Designing an antibody Fv against a Lightbulbvirus protein

The target is a large polyvalent protein-associated domain-containing protein from Lightbulbvirus, or possibly one domain of it.

Target sequence: MKYNYMLLGRLQMDLDYYLGFGGRNEKHLFYSSIEEHIRETINLWKLLPVKPEWLRATKLIEYKNKALKN

Starting antibody Fv: VH: EVQLVQSGAEVKKPGASVKVSCKASGYTFTDYDIHWVRQAPGQGLEWIGGIYPENGYAKYRQKFQGRVTMTADTSTSTVYMELSSLRSEDTAVYYCARLLVITRGVRKSYYFDVWGQGTLVTVSS VL: DVQVTQSPSSLSASVGDRVTITCRSSQSSDYPPLFNLLSWYLHKPGKAPQLLIYEASTRASGVPDRFSGSGSGTDFTLTISSLQPEDFATYYCMQIGEGLVTFGQGTKVEIK

Folding the sequences together gives this model.
Amino acid sequence: MKYNYMLLGRLQMDLDYYLGFGGRNEKHLFYSSIEEHIRETINLWKLLPVKPEWLRATKLIEYKNKALKN
Amino acid sequence: EVQLVQSGAEVKKPGASVKVSCKASGYTFTDYDIHWVRQAPGQGLEWIGGIYPENGYAKYRQKFQGRVTMTADTSTSTVYMELSSLRSEDTAVYYCARLLVITRGVRKSYYFDVWGQGTLVTVSS
Amino acid sequence: DVQVTQSPSSLSASVGDRVTITCRSSQSSDYPPLFNLLSWYLHKPGKAPQLLIYEASTRASGVPDRFSGSGSGTDFTLTISSLQPEDFATYYCMQIGEGLVTFGQGTKVEIK
């Protein structure tokens, strides 16, 4: 279970990079495409029995909208 | 040996534009972001923005949005930063720096490992 | 936006002194315990900034062992165990968060 929180943190770092200075570069994502990456981030978040305070559901919606827009 | 070499000092009048170059060598240019950081006299380091050379996507600090444009020329391994509508407070030394992206399994980190020598831009009437 | 505050803004010290500089971030540099996005830089007038410490505590290549970094979460410390003449400079911490880069305001270390 600790690994899943670590992975979620990495997946969020990747999204911050992708949407920020990373130039929407899928090569630095843990998963092979932005569509897969955001899906797996949401799935992992839902799997966790205690949701982390550092990643709330509203932020996930924001990530999804920004990442998949266009 | 990784190096970033910048263009020479510039003197500009208010309202003009300046374009500073940063030529990279010693690594695969399209693998890493290049960022711009400036220091005005008596001030600290200020991040301006960064660019990923492979796709040309750039991200700017909001303060500079609309006045700064970063571009990359992969054929010459050179990044450019253009700052328009210059004001006296834009007088600063401008640095380019490579942001290293390091991954080890799940673990990931970022830091500026190599810096250019700096370019003094003076804006005076 | 991430805000990063250094303390003190300046200090005076003698060669051989132990110097401690702190950095506080409005956002944790740790995403679960293993992700630390804080680094320390040294900057002298007329020279390019130089990386000292990355991942809060890892010395960059060629950096003397009198430099050490520590901390996690929002509170970080750079320590110079025995200040040398070449260490008089301005020191910056830097954090990356939410796709943006933020430097602390700097700490100037001057000769007493």

The site combines a helical surface, including Met6, Arg10, Met13, Asp14 and Tyr17, with a loop running from Phe21 to Asn25. Target residues carry no prefix, while H: and L: mark the binder's heavy and light chains, each numbered sequentially. At the start, CDR-H3 and CDR-L1 cover the helical surface, CDR-H2 meets the loop, and both chains gather around Phe21.

All structures and outcomes here are computed, and none comes from an experiment. Each variant is built on and compared with the parent, the best design so far.

The first variant pairs H:p.Val106Ile with L:p.Gly99Ser and is a better predicted binder. Isoleucine keeps valine's contacts with Tyr3 and Met6 and its backbone hydrogen bond to Arg10, and also reaches Phe30. Where glycine only grazes the target, L:Ser99 hydrogen-bonds to the backbone of Asp16 and Phe21. Either the fuller nonpolar packing or the new hydroxyl could be responsible. Both mutations are carried forward.

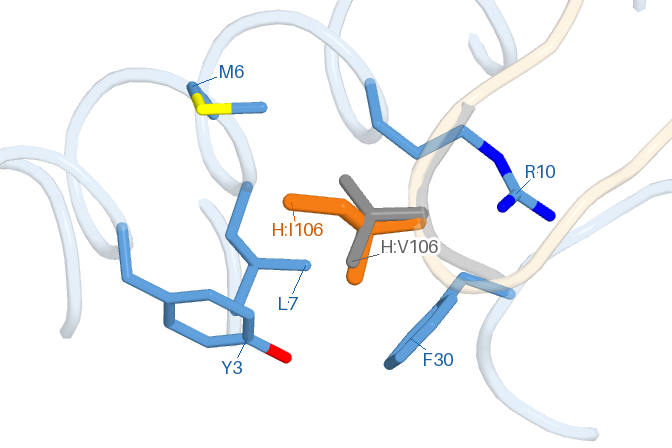
H:p.Val106Ile, with the old side chain gray, the new one orange, and target residues Tyr3, Met6, Leu7, Arg10 and Phe30 blue. Dashes in these pictures mark polar contacts in a single prediction; some don't hold up in repeat predictions, and the text doesn't count them.

Combining H:p.Thr30Asp, H:p.His35Trp and L:p.Tyr31Val is expected to hurt. Tryptophan lies against Phe21 just as histidine does, so its larger ring finds no new partner. The other mutations remove faint contacts with Lys27 and Trp54, and CDR-H2 loses some contact around the target loop. Crowding near Phe21 is one possible cause, and the parent stays.

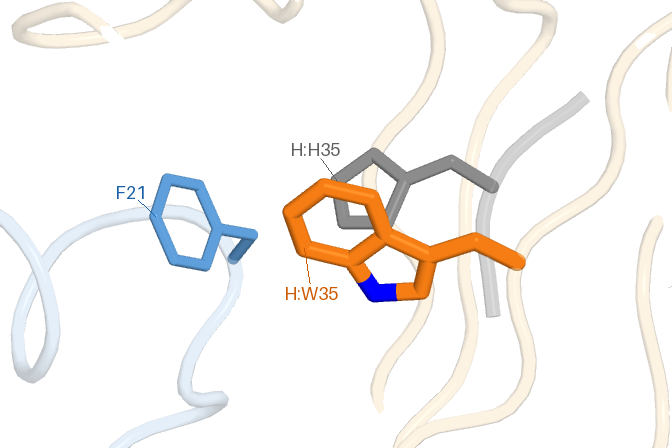
H:p.His35Trp beside target Phe21.

The variant with H:p.Asp33Phe and L:p.Tyr31Ile comes out behind in the prediction. H:Asp33 hydrogen-bonds to Tyr17, whereas phenylalanine can only rest against Tyr17 and Gly22. H:Tyr52 also loses contact with Gly22, suggesting that the new ring competes with its neighbors for room. L:Ile31, like the tyrosine, merely brushes Trp54. Neither mutation is kept.

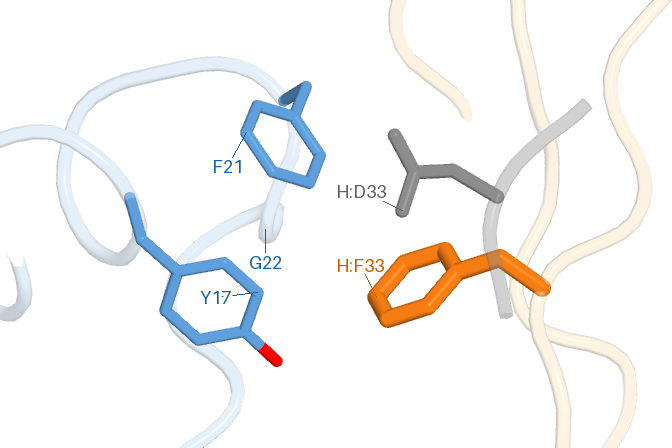
H:p.Asp33Phe with target Tyr17, Phe21 and Gly22.

Together, H:p.Ile106Arg and L:p.Tyr31Thr are predicted to weaken binding. Arginine touches Tyr3 and Leu7 but gives up Met6, Phe30 and the backbone hydrogen bond to Arg10. A long, positive side chain probably fits poorly on a nonpolar patch beside a target arginine. The light-chain position stays in marginal contact with Trp54, and the parent is retained.

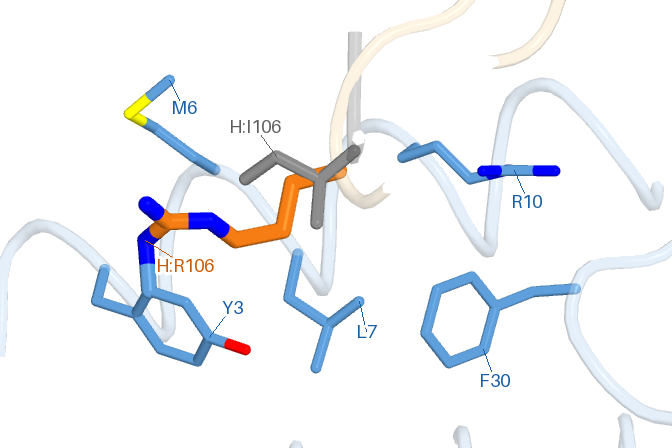
H:p.Ile106Arg with target Tyr3, Met6, Leu7, Arg10 and Phe30.

The set H:p.Tyr32His, H:p.Asp33Ser and L:p.Val101Ile is computed to be favorable. H:Ser33 trades the hydrogen bond to Tyr17 for contact with Phe21, and L:Ile101 settles against Phe21, which valine hardly reaches. Heavy-chain position 32 has no stable target contact before or after. Closer packing around Phe21 may outweigh the lost hydrogen bonds, which include those of L:Ser99. This variant becomes the parent.

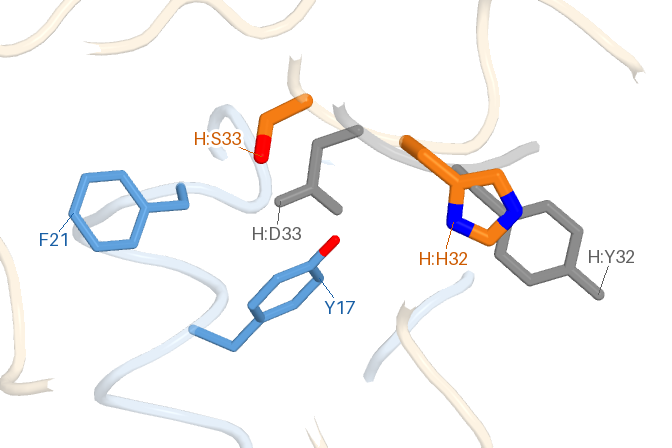
H:p.Asp33Ser and H:p.Tyr32His with target Tyr17 and Phe21.

Introducing H:p.Gly105Glu, H:p.Lys108Tyr and L:p.Ser99Leu gives a poorer predicted binder. H:Lys108 lies along Arg10 and Met13, forms a salt bridge with Asp14 and hydrogen-bonds to the His28 backbone. Tyrosine preserves the packing but neither polar interaction, a likely cost. H:Glu105 keeps glycine's backbone hydrogen bond to Arg10, and L:Leu99 gains contact with Asp16. The set is discarded.

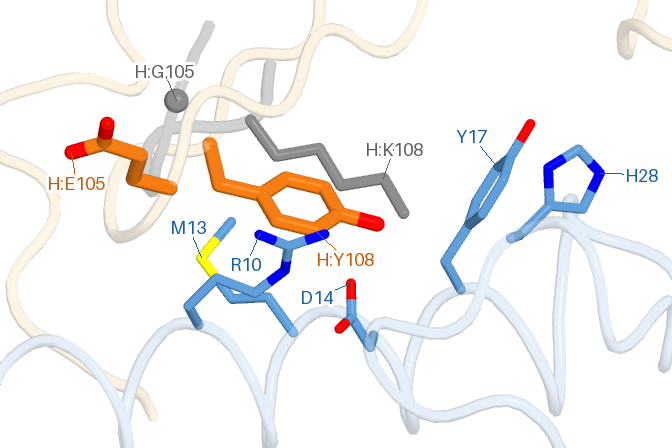
H:p.Lys108Tyr and H:p.Gly105Glu with target Arg10, Met13, Asp14, Tyr17 and His28.

With H:p.Ser33Ala, H:p.Asn55Ile and H:p.Lys108Ile, the design falls far behind in the prediction. Alanine loses serine's contact with Phe21. H:Ile55 touches Gly23 but cannot replace asparagine's hydrogen bond to its backbone, and H:Ile108 keeps Arg10 and Met13 while losing the links to Asp14 and His28. Each mutation strips away a polar group, so the losses may add up. The parent stands.

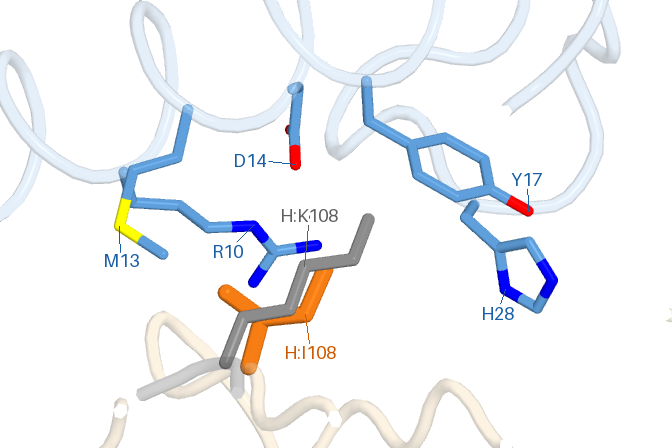
H:p.Lys108Ile with target Arg10, Met13, Asp14, Tyr17 and His28.

The pair H:p.Ser33Tyr and H:p.Ile106Phe is predicted to weaken binding greatly. Tyrosine adds a hydrogen bond to the Phe21 backbone and reaches Gly22, but H:Tyr52 loses its contacts with Gly22, Gly23 and His28. Phenylalanine keeps Tyr3, Met6 and Leu7 while letting go of Arg10. Both rings may be too bulky for their surroundings, and neither is carried forward.

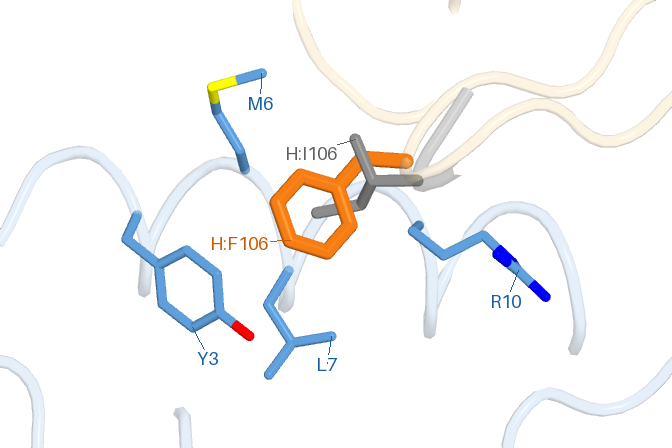
H:p.Ile106Phe with target Tyr3, Met6, Leu7 and Arg10.

A variant carrying H:p.Ser33Arg, H:p.Asn55Asp and L:p.Pro32Val is computed to be unfavorable. Arginine hydrogen-bonds to the Phe21 backbone, and valine adds Gly9, Gln12 and Met13 to proline's contact with Trp54. However, aspartate lacks asparagine's amide donor and loses the bond to Gly23, while H:Tyr52 again leaves Gly22 and Gly23. Disruption at the loop seems to outweigh the gains, and the parent is unchanged.

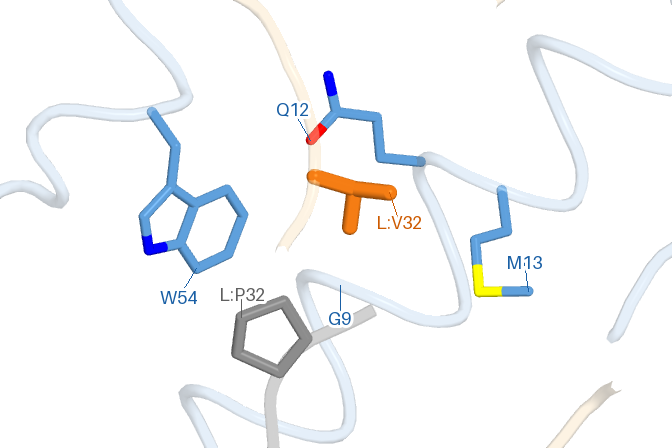
L:p.Pro32Val with target Gly9, Gln12, Met13 and Trp54, the old binder superimposed on the new pose.

Making H:p.Ile106Ser, H:p.Arg107Ser and L:p.Ile101Met at once is expected to hurt. Of isoleucine's partners, the small, polar H:Ser106 retains only Met6. The other positions change little, with H:Ser107 still skimming Arg10 and L:Met101 still against Phe21. Uncovering the nonpolar patch is therefore the likeliest explanation. These mutations are dropped.

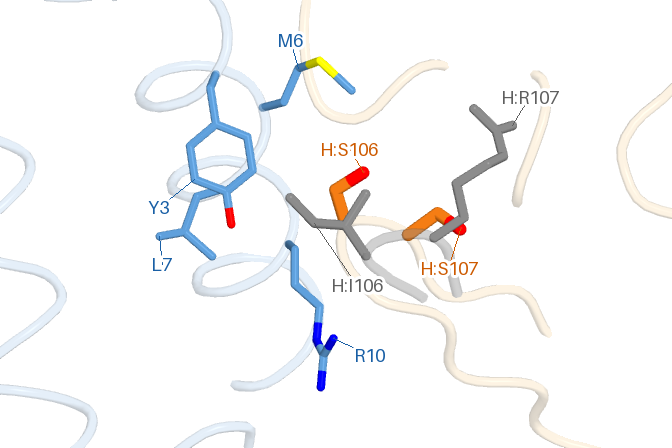
H:p.Ile106Ser and H:p.Arg107Ser with target Tyr3, Met6, Leu7 and Arg10.

The mutations H:p.His35Tyr and L:p.Leu37Val yield a poorer predicted binder. Tyrosine maintains histidine's contact with Phe21, but the shorter valine scarcely reaches Met13, which also loses contact with H:Lys108. Looser packing on this methionine may be the cost, although a larger ring beside Phe21 could contribute. The parent remains.

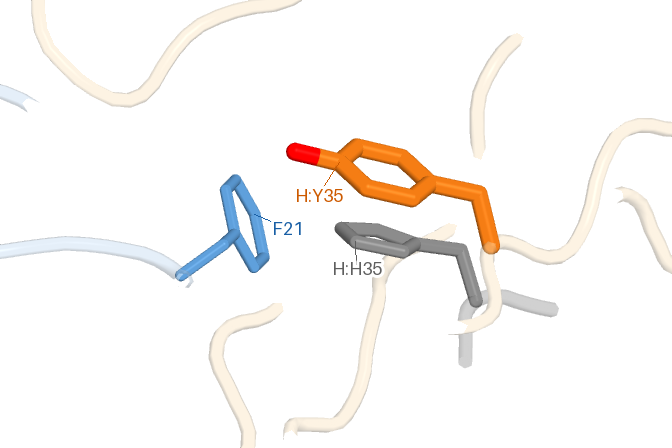
H:p.His35Tyr beside target Phe21.

The variant with L:p.Pro32Ala and L:p.Leu100Thr comes out ahead in the prediction. Alanine rests on Trp54 as proline does, and threonine, like leucine, only grazes Phe21. Elsewhere, L:Tyr31 gains Gly9 and H:Tyr110 loses a hydrogen bond to the Met13 backbone. These contacts do not clearly explain the improvement. Both mutations pass into the new parent.

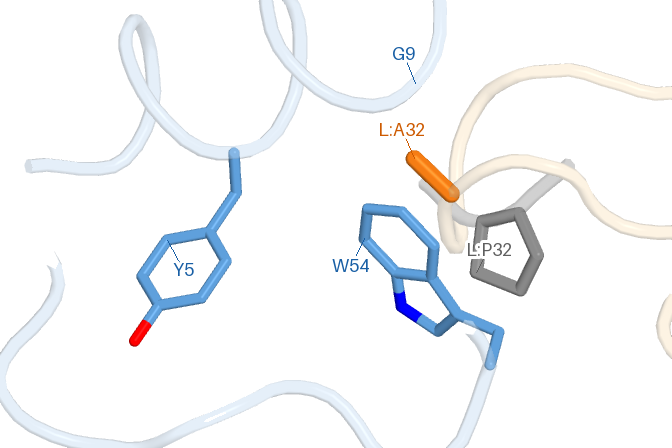
L:p.Pro32Ala with target Tyr5, Gly9 and Trp54.

Pairing H:p.Tyr52Glu with L:p.Asp30Lys is predicted to weaken binding. H:Tyr52 lies across Gly22, Gly23 and Asn25 and hydrogen-bonds to Asn25 and His28, whereas glutamate makes only glancing contacts. Glycines leave the backbone exposed, which probably suits a flat ring better than a flexible, charged side chain. The light-chain mutation removes just a faint contact with Trp54. Neither is adopted.

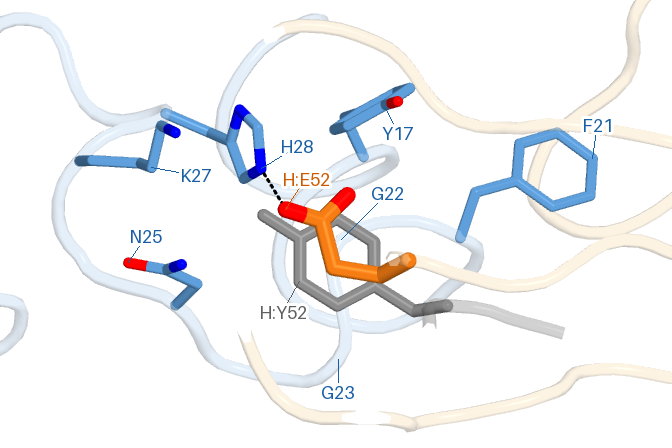
H:p.Tyr52Glu with target residues including Gly22, Gly23, Asn25 and His28.

The combination of L:p.Gly97Phe and L:p.Glu98Val is computed to be about neutral. Glycine hardly meets Phe21, and phenylalanine finds no stable partner. Valine gives up glutamate's salt bridge with target Lys59, but also removes a negative charge near Asp16 and Glu62. The lost attraction and the relieved repulsion may roughly cancel. The parent is kept.

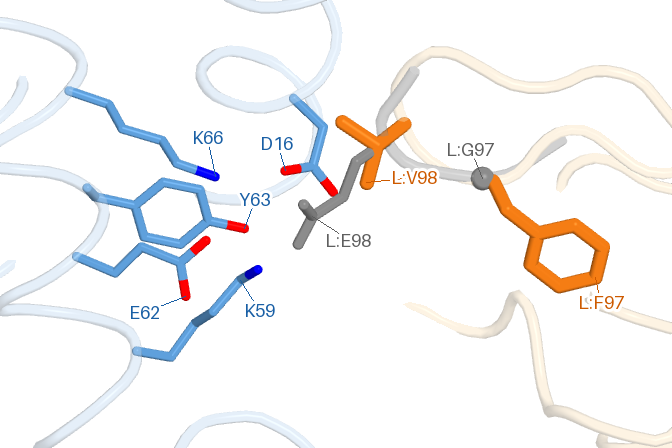
L:p.Glu98Val and L:p.Gly97Phe with target Asp16, Lys59, Glu62, Tyr63 and Lys66.

Applying H:p.Leu99Thr and L:p.Phe35Ile produces a far poorer predicted binder. Threonine loses leucine's packing against Phe21. L:Phe35 spans Met6, Gly9, Arg10 and Met13, while isoleucine makes no lasting contact at all. Losing nonpolar packing at both the loop and the helix plausibly explains the size of the drop. Both mutations are rejected.

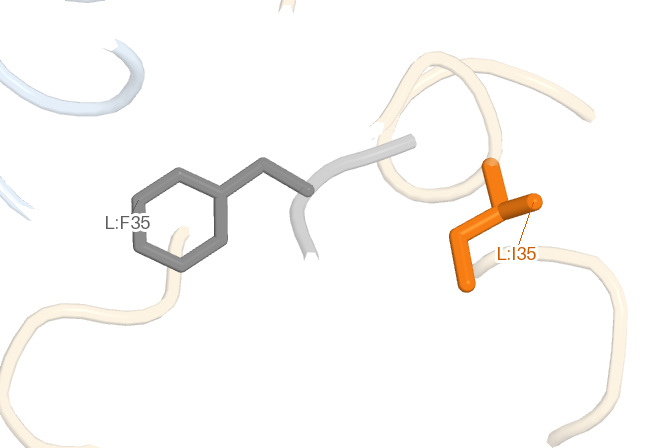
L:p.Phe35Ile, with the old binder superimposed on the new pose and no target residue near enough to be drawn.

The best design overall carries H:p.Tyr32His, H:p.Asp33Ser, H:p.Val106Ile, L:p.Pro32Ala, L:p.Gly99Ser, L:p.Leu100Thr and L:p.Val101Ile. It is a far better predicted binder than the starting Fv, and its interface is modelled with confidence.

Its sequence: VH: EVQLVQSGAEVKKPGASVKVSCKASGYTFTDHSIHWVRQAPGQGLEWIGGIYPENGYAKYRQKFQGRVTMTADTSTSTVYMELSSLRSEDTAVYYCARLLVITRGIRKSYYFDVWGQGTLVTVSS VL: DVQVTQSPSSLSASVGDRVTITCRSSQSSDYAPLFNLLSWYLHKPGKAPQLLIYEASTRASGVPDRFSGSGSGTDFTLTISSLQPEDFATYYCMQIGESTITFGQGTKVEIK

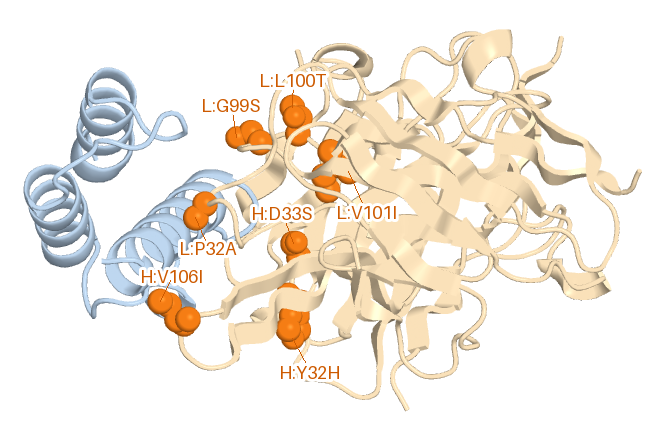
The whole final complex, with the target pale blue, the binder pale orange and the side chains that differ from the start as orange spheres.

Because every variant changes several residues, preferences at single positions are inferences. Along the helix, the predictions favor a medium-sized aliphatic residue, H:Ile106, against Tyr3, Met6 and Leu7, with its backbone bonded to Arg10. They also favor the broad ring of L:Phe35, the reach of L:Leu37 toward Met13, and the positive H:Lys108 linking Asp14 and the His28 backbone. Near Trp54, a residue as small as L:Ala32 suffices.

At the loop, the predictions favor enclosing Phe21 with nonpolar side chains such as H:Leu99 and L:Ile101, alongside H:His35 and a small, polar H:Ser33. The stretch from Gly22 to Asn25 is best matched by the ring and hydroxyl of H:Tyr52 and the amide of H:Asn55. The changes to avoid are bulky residues in place of H:Ser33 or H:His35, charged, aromatic or small polar replacements for H:Ile106, and any trade of the polar links of H:Lys108 or H:Asn55 for packing alone.